Our starting design is a 126-residue nanobody, modelled against a DUF1795 domain-containing protein from a Planctomycetaceae bacterium.

Target sequence: MSSPFDLQKQTPPLIISAAFIPVMAPLDAGQLTDSMLSTEKQRAKVLEEKTVIVGGRLATRLLVEKESGDKTVHHLRLFSPNGEKLFVFQINAQPETLESFMPEVEAIIESIKFE

Starting nanobody: QVQLVESGGGLVQAGGSLRLSCAASGRTDSINAMGWFRQAQGKEREFVATIFWSSGSPYYTNSVKGRFTISRDDATNTVYLQMNSLKPEDTAIYYCAALVNGWWFLFFRPRGYDYWGQGTQVTVSS

Here is the predicted structure of the unmutated complex.
Amino acid sequence: MSSPFDLQKQTPPLIISAAFIPVMAPLDAGQLTDSMLSTEKQRAKVLEEKTVIVGGRLATRLLVEKESGDKTVHHLRLFSPNGEKLFVFQINAQPETLESFMPEVEAIIESIKFE
Amino acid sequence: QVQLVESGGGLVQAGGSLRLSCAASGRTDSINAMGWFRQAQGKEREFVATIFWSSGSPYYTNSVKGRFTISRDDATNTVYLQMNSLKPEDTAIYYCAALVNGWWFLFFRPRGYDYWGQGTQVTVSS
Repeated sequence: MSSPFDLQKQTPPLIISAAFIPVMAPLDAGQLTDSMLSTEKQRAKVLEEKTVIVGGRLATRLLVEKESGDKTVHHLRLFSPNGEKLFVFQINAQPETLESFMPEVEAIIESIKFE
Repeated sequence: QVQLVESGGGLVQAGGSLRLSCAASGRTDSINAMGWFRQAQGKEREFVATIFWSSGSPYYTNSVKGRFTISRDDATNTVYLQMNSLKPEDTAIYYCAALVNGWWFLFFRPRGYDYWGQGTQVTVSS
């Protein structure tokens, strides 16, 4: 922690959020996912969009690049239907921060388990 | 950067209808969703409905399903809440809100919304 390049000073914090969202009328889980995907892609460059397996379930993985003022931000998203709920995993970070922590992010994703 | 102005509240008998409006101005090109929340006397502000801006898809809390309809007018950046079959338990201050930030699991929570209107009172008498 005493290196001349303190990570807190050089690399902005990486915040990871994950939660279940209830699926409520009139949307089903797929329609809710599609609405969120459509919104994320609005005014964005899609860097990656693919179907992956998370906790033994299908998930949509989306990585987009957006401009926020004079800053470039990456949004990493996972959406996975889980019955009457939608699993959502979210990171907003500067590109270099996300790239720097990607191995840790992938390990967290691989550790996800659903009942 | 976004201003929201609600209108359309009032007093109505049970079974009646009201239409709320929320006009958005300012930097409206950054809006990802707009929604309605309500706060009854002595209760916390609760989610009612939202509309995703890009897709136009609505999302409702269960207690208003089939009775309320959220819609939008792109030309005027106005969101509407058509409230039919009103019940006394629908009595509340109704707030319009705009979501600009990208934390999607918060779109049904007040803290997920960046801009708020002043609120409009809806009173449903039995």

Nothing here is measured in an experiment; both the structures and the effects on binding are computed predictions. Residues are numbered sequentially along each chain, without an antibody numbering scheme.

The binder's CDR2 lies against a target helix carrying Leu32, Ser35 and Ser38, and against the loop before it. CDR3 spreads aromatic side chains between that helix and the target's strands, while CDR1 reaches target Thr39 and Arg43. Every swap is made in the binder, and each mutant is compared with the reference, the best design so far.

## Positions 52 and 104

Phe52 rests on target Leu32 and Ser35. Trp104 lies against target Met36, Thr39 and Glu40, and hydrogen-bonds to Glu40 and, through its backbone, Gln90. What's the likely effect of Phe52 to Trp with Trp104 to Phe?

A large loss in predicted binding, with no reliable placement on the target. Phenylalanine lacks the ring NH that can bond to Glu40, and tryptophan may crowd the helix, so either swap could be responsible.

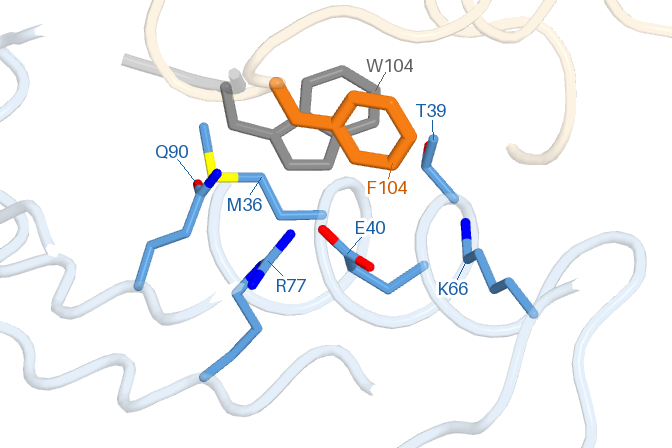
Trp104 to Phe near target Met36, Thr39 and Glu40, with the old side chain gray, the new one orange and target residues blue. Dashes in these pictures mark polar contacts in a single prediction; the text follows the consensus of the predictions, so the two can differ.

## Positions 57 and 108

Ser57 touches target Leu27 and hydrogen-bonds to Ser35, while Phe108 covers target Ile21 and Pro22. Does binding get worse or better with Ser57 to Lys and Phe108 to Trp?

Worse, the prediction says, and the new contacts are uncertain. Both side chains grow, perhaps beyond the room available.

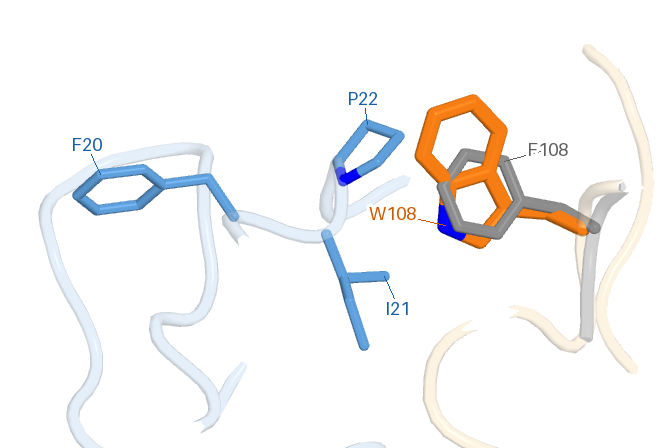
Phe108 to Trp beside target Phe20, Ile21 and Pro22.

## Positions 58, 103 and 104

Pro58 meets target Pro26, Trp103 lies over target Ser17, Gln90 and Asn92, and Trp104 holds the helix. Do Pro58 to Met, Trp103 to Phe and Trp104 to Asn give the target a stronger partner?

No, a far weaker one is predicted, with no dependable arrangement. Losing the large ring at 104 is a plausible cause, though three simultaneous swaps cannot establish it.

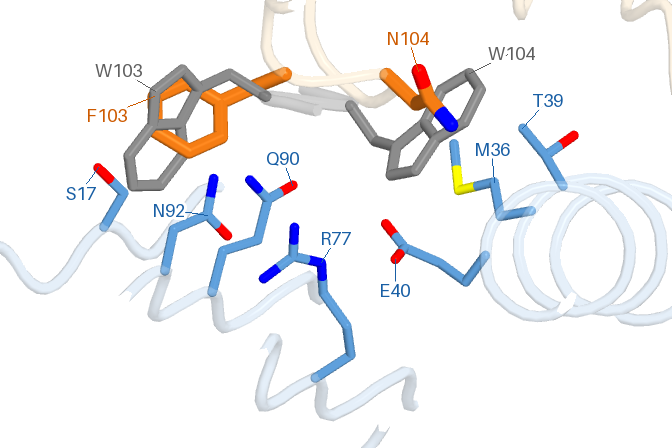
Trp104 to Asn and Trp103 to Phe, laid onto the reference's pose, near target Met36, Glu40 and Gln90.

## Positions 31 and 58

Ile31 only grazes target Gln42 and Arg43, and Pro58 sits against target Pro26. What should we expect from Ile31 to Pro with Pro58 to Val?

Much poorer predicted binding, and no clear docking. Proline restricts the backbone, so adding one and removing another may reshape CDR1 and CDR2.

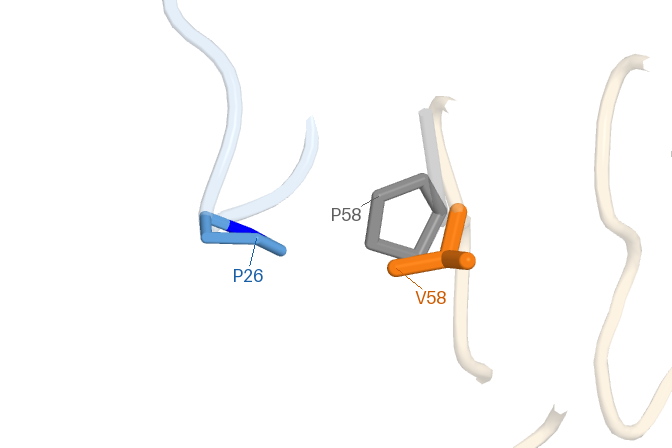
Pro58 to Val beside target Pro26.

## Positions 30 and 57

Ser30 brushes target Arg43, while Ser57 bonds to target Ser35. Is binding better or worse after Ser30 to Asp and Ser57 to Gly?

Far worse, by computation, and the complex is left uncertain. Glycine removes a hydroxyl and loosens the backbone, which could unsettle CDR2, but its effect is not isolated here.

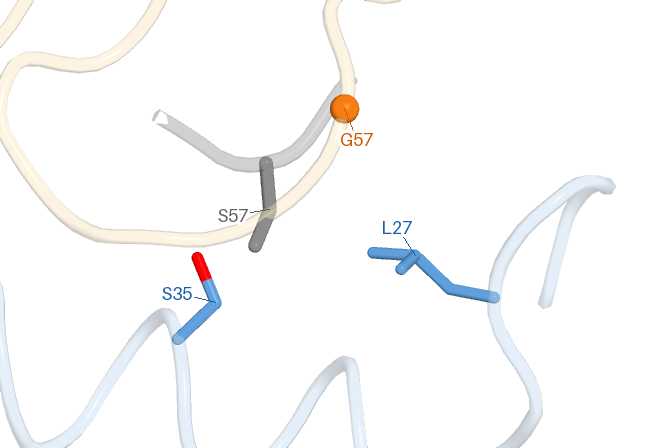
Ser57 to Gly beside target Leu27 and Ser35.

## Positions 52 and 102

Phe52 covers target Leu32 and Ser35, whereas Gly102 hardly reaches target Arg77, Gln90 and Asn92. Would Phe52 to Asp with Gly102 to Asn make a stronger partner?

No, the modelled partner is much weaker and cannot be placed with confidence. A likely difficulty is putting a charge against leucine, which offers nothing to replace the water that aspartate must shed.

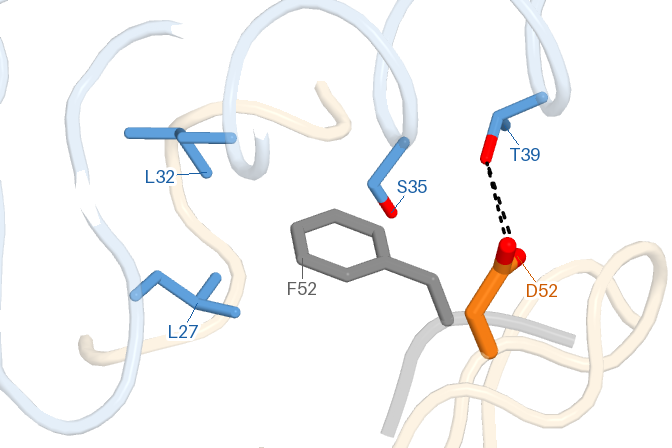
Phe52 to Asp among target Leu27, Leu32, Ser35 and Thr39.

## Positions 32 and 59

The binder's Asn32 touches target Thr39. Tyr59 rests on target Met24 and Leu32 and bonds to the backbone of Pro22. What's the likely effect of Asn32 to Ile with Tyr59 to Pro?

A steep fall in predicted binding, with no trustworthy contacts to inspect. Proline may distort the end of CDR2, and isoleucine may suit the polar surroundings of position 32 poorly.

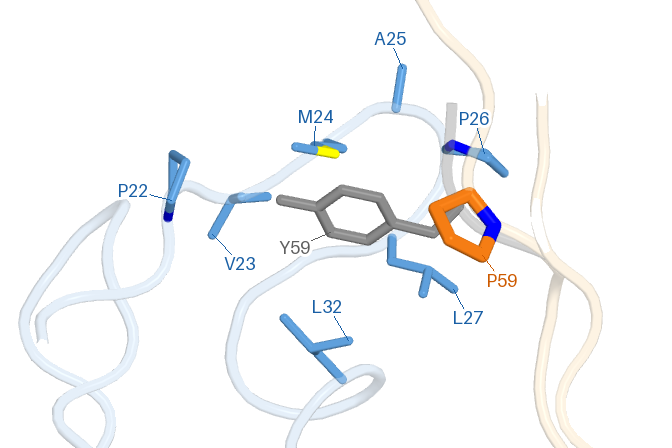
Tyr59 to Pro near target Pro22, Met24 and Leu32.

## Positions 52, 57 and 102

Phe52 and Ser57 both engage target Ser35, and Gly102 sits loosely by the target's strands. Which way does binding go with Phe52 to Leu, Ser57 to Gly and Gly102 to Glu?

Sharply down, in the prediction, and the binder's position is unresolved. Trimming two CDR2 contacts could explain this, although the added charge might contribute too.

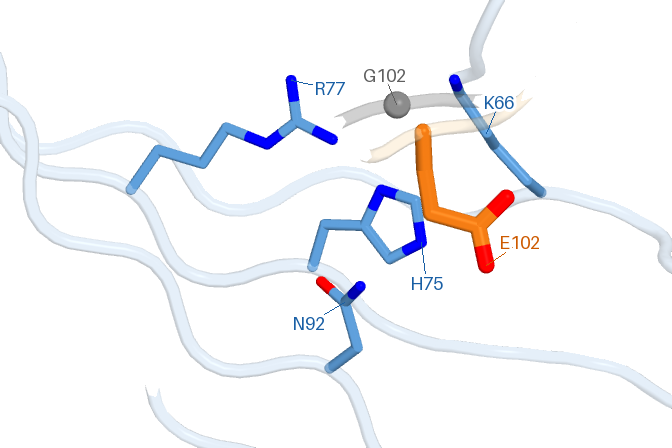
Gly102 to Glu near target Lys66, His75, Arg77 and Asn92.

## Position 103

Trp103 lays its ring across target Ser17, Gln90 and Asn92. Does Trp103 to Asn alone give the target a stronger partner?

Yes, a stronger one is predicted, and it becomes the reference. Asn103 hydrogen-bonds to target Gln90, and Phe105 gains contact with target Val88. All three residues under the old ring are polar, so a small amide probably suits them better.

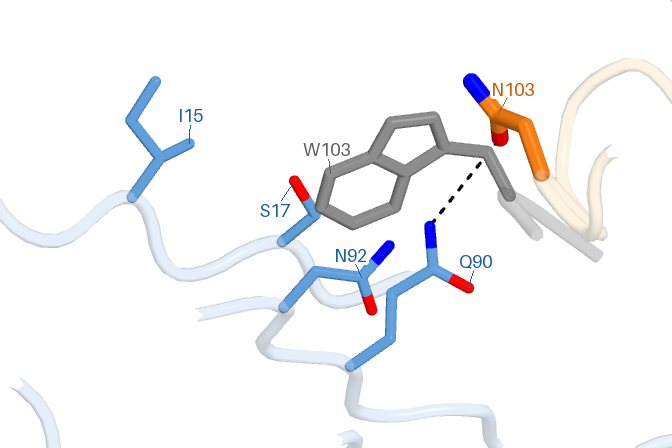
Trp103 to Asn near target Ser17, Gln90 and Asn92.

## Positions 58, 59 and 105

Pro58 touches target Pro26, and Tyr59 bonds to the target's Pro22 backbone. Phe105 covers a patch of target strands that includes Ala19, Ile21 and Val88. What follows from Pro58 to Val, Tyr59 to Phe and Phe105 to Tyr?

A large computed loss, with no convincing fit. A hydroxyl may be costly to bury on that mostly nonpolar patch, but CDR2 also gives up a rigid proline and a hydrogen bond.

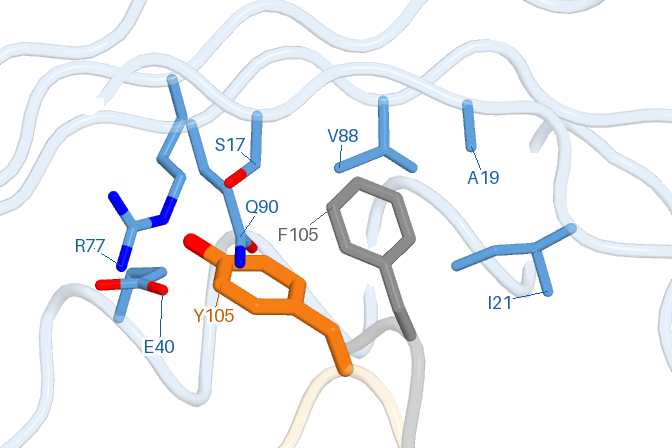
Phe105 to Tyr, laid onto the reference's pose, near target Ala19, Ile21, Val88 and Gln90.

## Positions 30 and 102

Ser30 now bonds through its backbone to target Arg43, and Gly102 skims target Glu40, Arg77 and Gln90. Does binding get worse or better with Ser30 to Asp and Gly102 to Tyr?

Far better, as modelled, and both swaps join Asn103 in the reference. Tyr102 lies against target Thr39, Glu40 and His75, hydrogen-bonding to the last two. Trp104 gains contact with target Phe79 and a backbone bond to Gln90, while Asp30 scarcely meets Arg43. Filling the space beside glycine seems the likelier explanation, though the swaps are not separated.

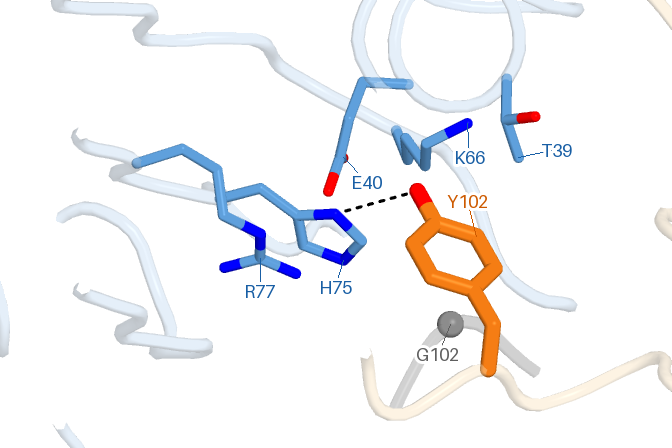
Gly102 to Tyr among target Thr39, Glu40, Lys66 and His75.

## Positions 103, 104 and 105

Asn103 bonds to target Gln90, Trp104 contacts target Met36, Thr39, Phe79 and Val88, and Phe105 covers the neighbouring strands. Do Asn103 to Asp, Trp104 to Ala and Phe105 to Asn make a stronger partner?

No, a much weaker one is expected. Asp103 keeps its bond, but Ala104 retains only target Met36 and the backbone bond to Gln90. Asn105 bonds to target Ser17 and touches Ala19. Elsewhere, packing against target His75 and Pro22 is lost. Removing two rings probably sacrifices more buried surface than the polar contacts repay.

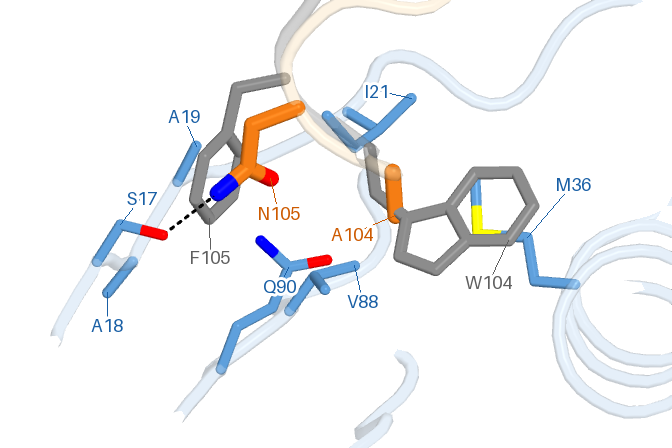
Phe105 to Asn and Trp104 to Ala near target Ser17, Ala19, Met36 and Val88.

## Positions 59, 99 and 105

Tyr59 engages target Pro22, Met24 and Leu32, and Leu99 has no lasting target contact. Phe105 spans target Ser17 through Ala19, plus Ile21, Val88 and Gln90. What's the likely effect of Tyr59 to Asn, Leu99 to Glu and Phe105 to Pro?

A predicted gain, so all three are carried forward. Asn59 only brushes the target, Glu99 makes no steady contact, and Pro105 keeps target Ser17, Val88 and Gln90. Binder Phe47 now reaches target Met24, Phe52 reaches target Met36, and Tyr102 bonds to target Lys66. However, Asn103 and Trp104 lose their bonds to target Gln90, and Phe107 leaves target Ile21. Proline may stiffen CDR3 in a useful shape, but the contacts alone don't explain the gain.

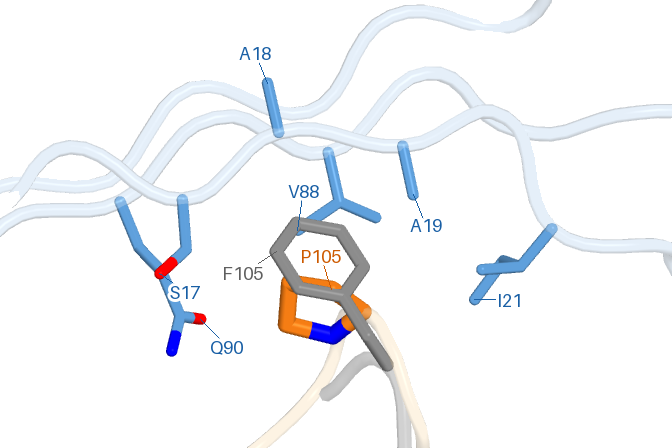
Phe105 to Pro near target Ser17, Val88 and Gln90.

## Positions 29 and 101

Asp29 bonds through its backbone to target Arg43, and Asn101 lightly touches target Asn92. Is binding better or worse with Asp29 to Gly and Asn101 to Ser?

Most likely neither: the predictions are about level, and the reference stays. Gly29 keeps the backbone bond and Ser101 the faint contact, suggesting that neither original side chain contributes much.

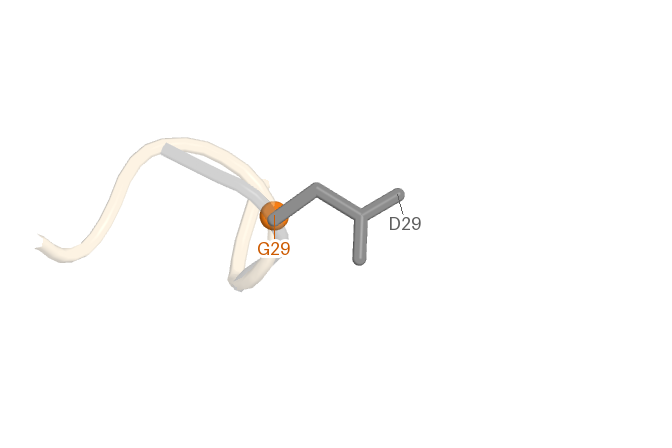
Asp29 to Gly, with no target residue close enough to draw.

## Position 32

The binder's Asn32 rests against target Thr39, with Arg43 nearby. Does Asn32 to Asp give the target a stronger partner?

No, a far weaker one, by prediction. Asp32 keeps Thr39 and forms a salt bridge with Arg43, but binder Ser54 and Ser55 lose their hydrogen bonds to target Ser38 and Ser35. The new attraction may pull CDR2 out of alignment with the helix.

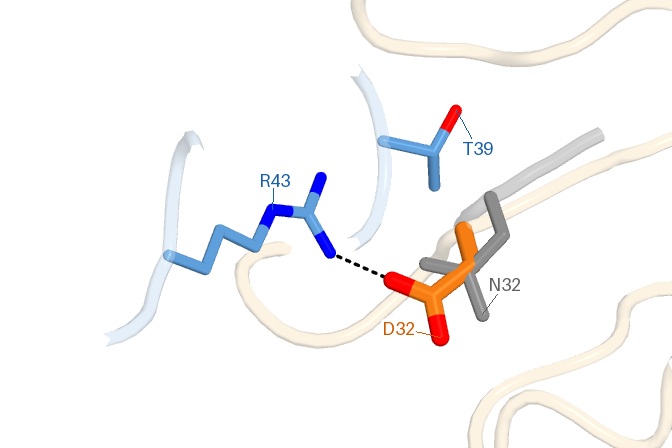
Asn32 to Asp beside target Thr39 and Arg43.

## Position 59

Asn59 makes only glancing contact with target Met24 through Leu27 and with Leu32. What should Asn59 to Asp do?

It greatly reduces predicted binding and leaves the docking in doubt. The shape hardly changes, so the likely problem is a negative charge beside this nonpolar loop.

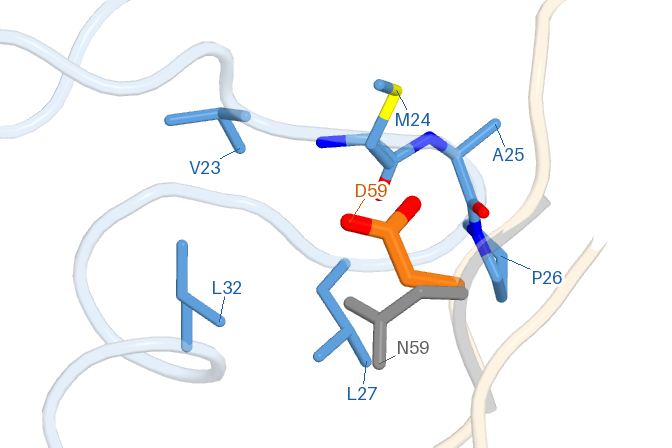
Asn59 to Asp, laid onto the reference's pose, near target Met24, Pro26, Leu27 and Leu32.

## Positions 54 and 101

Ser54 hydrogen-bonds to target Ser38 and touches Gln42, while Asn101 just reaches target Asn92. Does binding rise or fall with Ser54 to Leu and Asn101 to Ile?

It falls a long way in the computation, and no secure arrangement emerges. Since position 101 has tolerated serine, suspicion rests on leucine, which adds bulk and removes a hydroxyl, though isoleucine is not cleared.

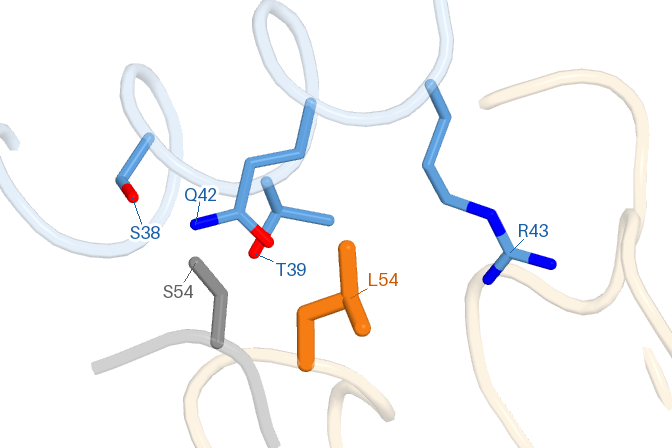
Ser54 to Leu near target Ser38, Thr39, Gln42 and Arg43.

## Position 102

Tyr102 contacts target Thr39, Glu40, Lys66 and His75, bonding to Lys66 and, by its backbone, Gln90. Would Tyr102 to Ile make a stronger partner?

No, a roughly equivalent one is predicted, so tyrosine stays. Ile102 keeps Thr39 and Glu40. Asp30 gains a salt bridge to target Arg43 and Trp104 regains target Val88 and Gln90, while Phe107 and Phe108 lose their helix contacts. These shifts may offset one another, or covering Thr39 and Glu40 may be what matters most here.

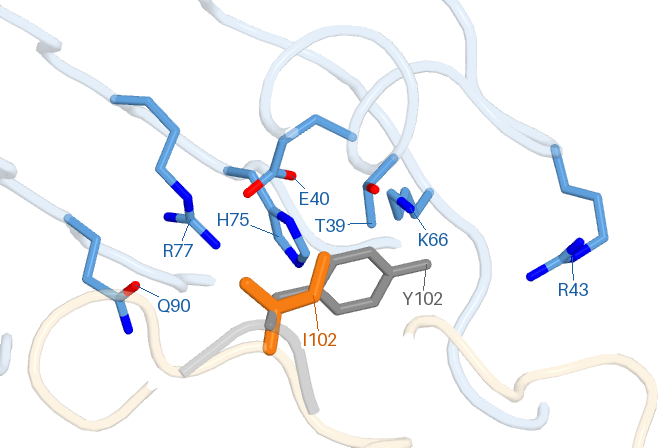
Tyr102 to Ile among target Thr39, Glu40, Lys66 and His75.

## What this target wants

The best design carries Ser30 to Asp, Tyr59 to Asn, Leu99 to Glu, Gly102 to Tyr, Trp103 to Asn and Phe105 to Pro. It is predicted to bind far better than the start, with a confidently modelled interface.

Final nanobody: QVQLVESGGGLVQAGGSLRLSCAASGRTDDINAMGWFRQAQGKEREFVATIFWSSGSPNYTNSVKGRFTISRDDATNTVYLQMNSLKPEDTAIYYCAAEVNYNWPLFFRPRGYDYWGQGTQVTVSS

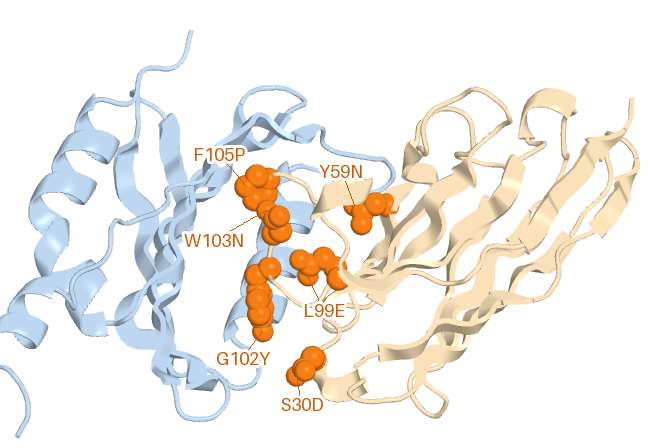
The whole final complex, with the target pale blue, the binder pale orange and side chains that differ from the start as orange spheres.

In CDR3, the predictions favor keeping Trp104 against target Met36, Thr39, Glu40 and Phe79. Every mutant that replaces it fares much worse, although each carries other swaps. They also favor a substantial, uncharged side chain at 102, tyrosine or isoleucine, and a small amide over tryptophan at 103. At 105, nonpolar proline or phenylalanine suits the target's strands, while Phe107 and Phe108 cover the nonpolar surface nearby.

In CDR2, the favored designs keep Phe52 on the target helix, Pro58 against target Pro26, and small hydroxyl side chains at 54, 55 and 57 for target Ser38 and Ser35. The predictions argue against negative charge at binder positions 32 and 59, and against gaining a salt bridge at the expense of those serine hydrogen bonds.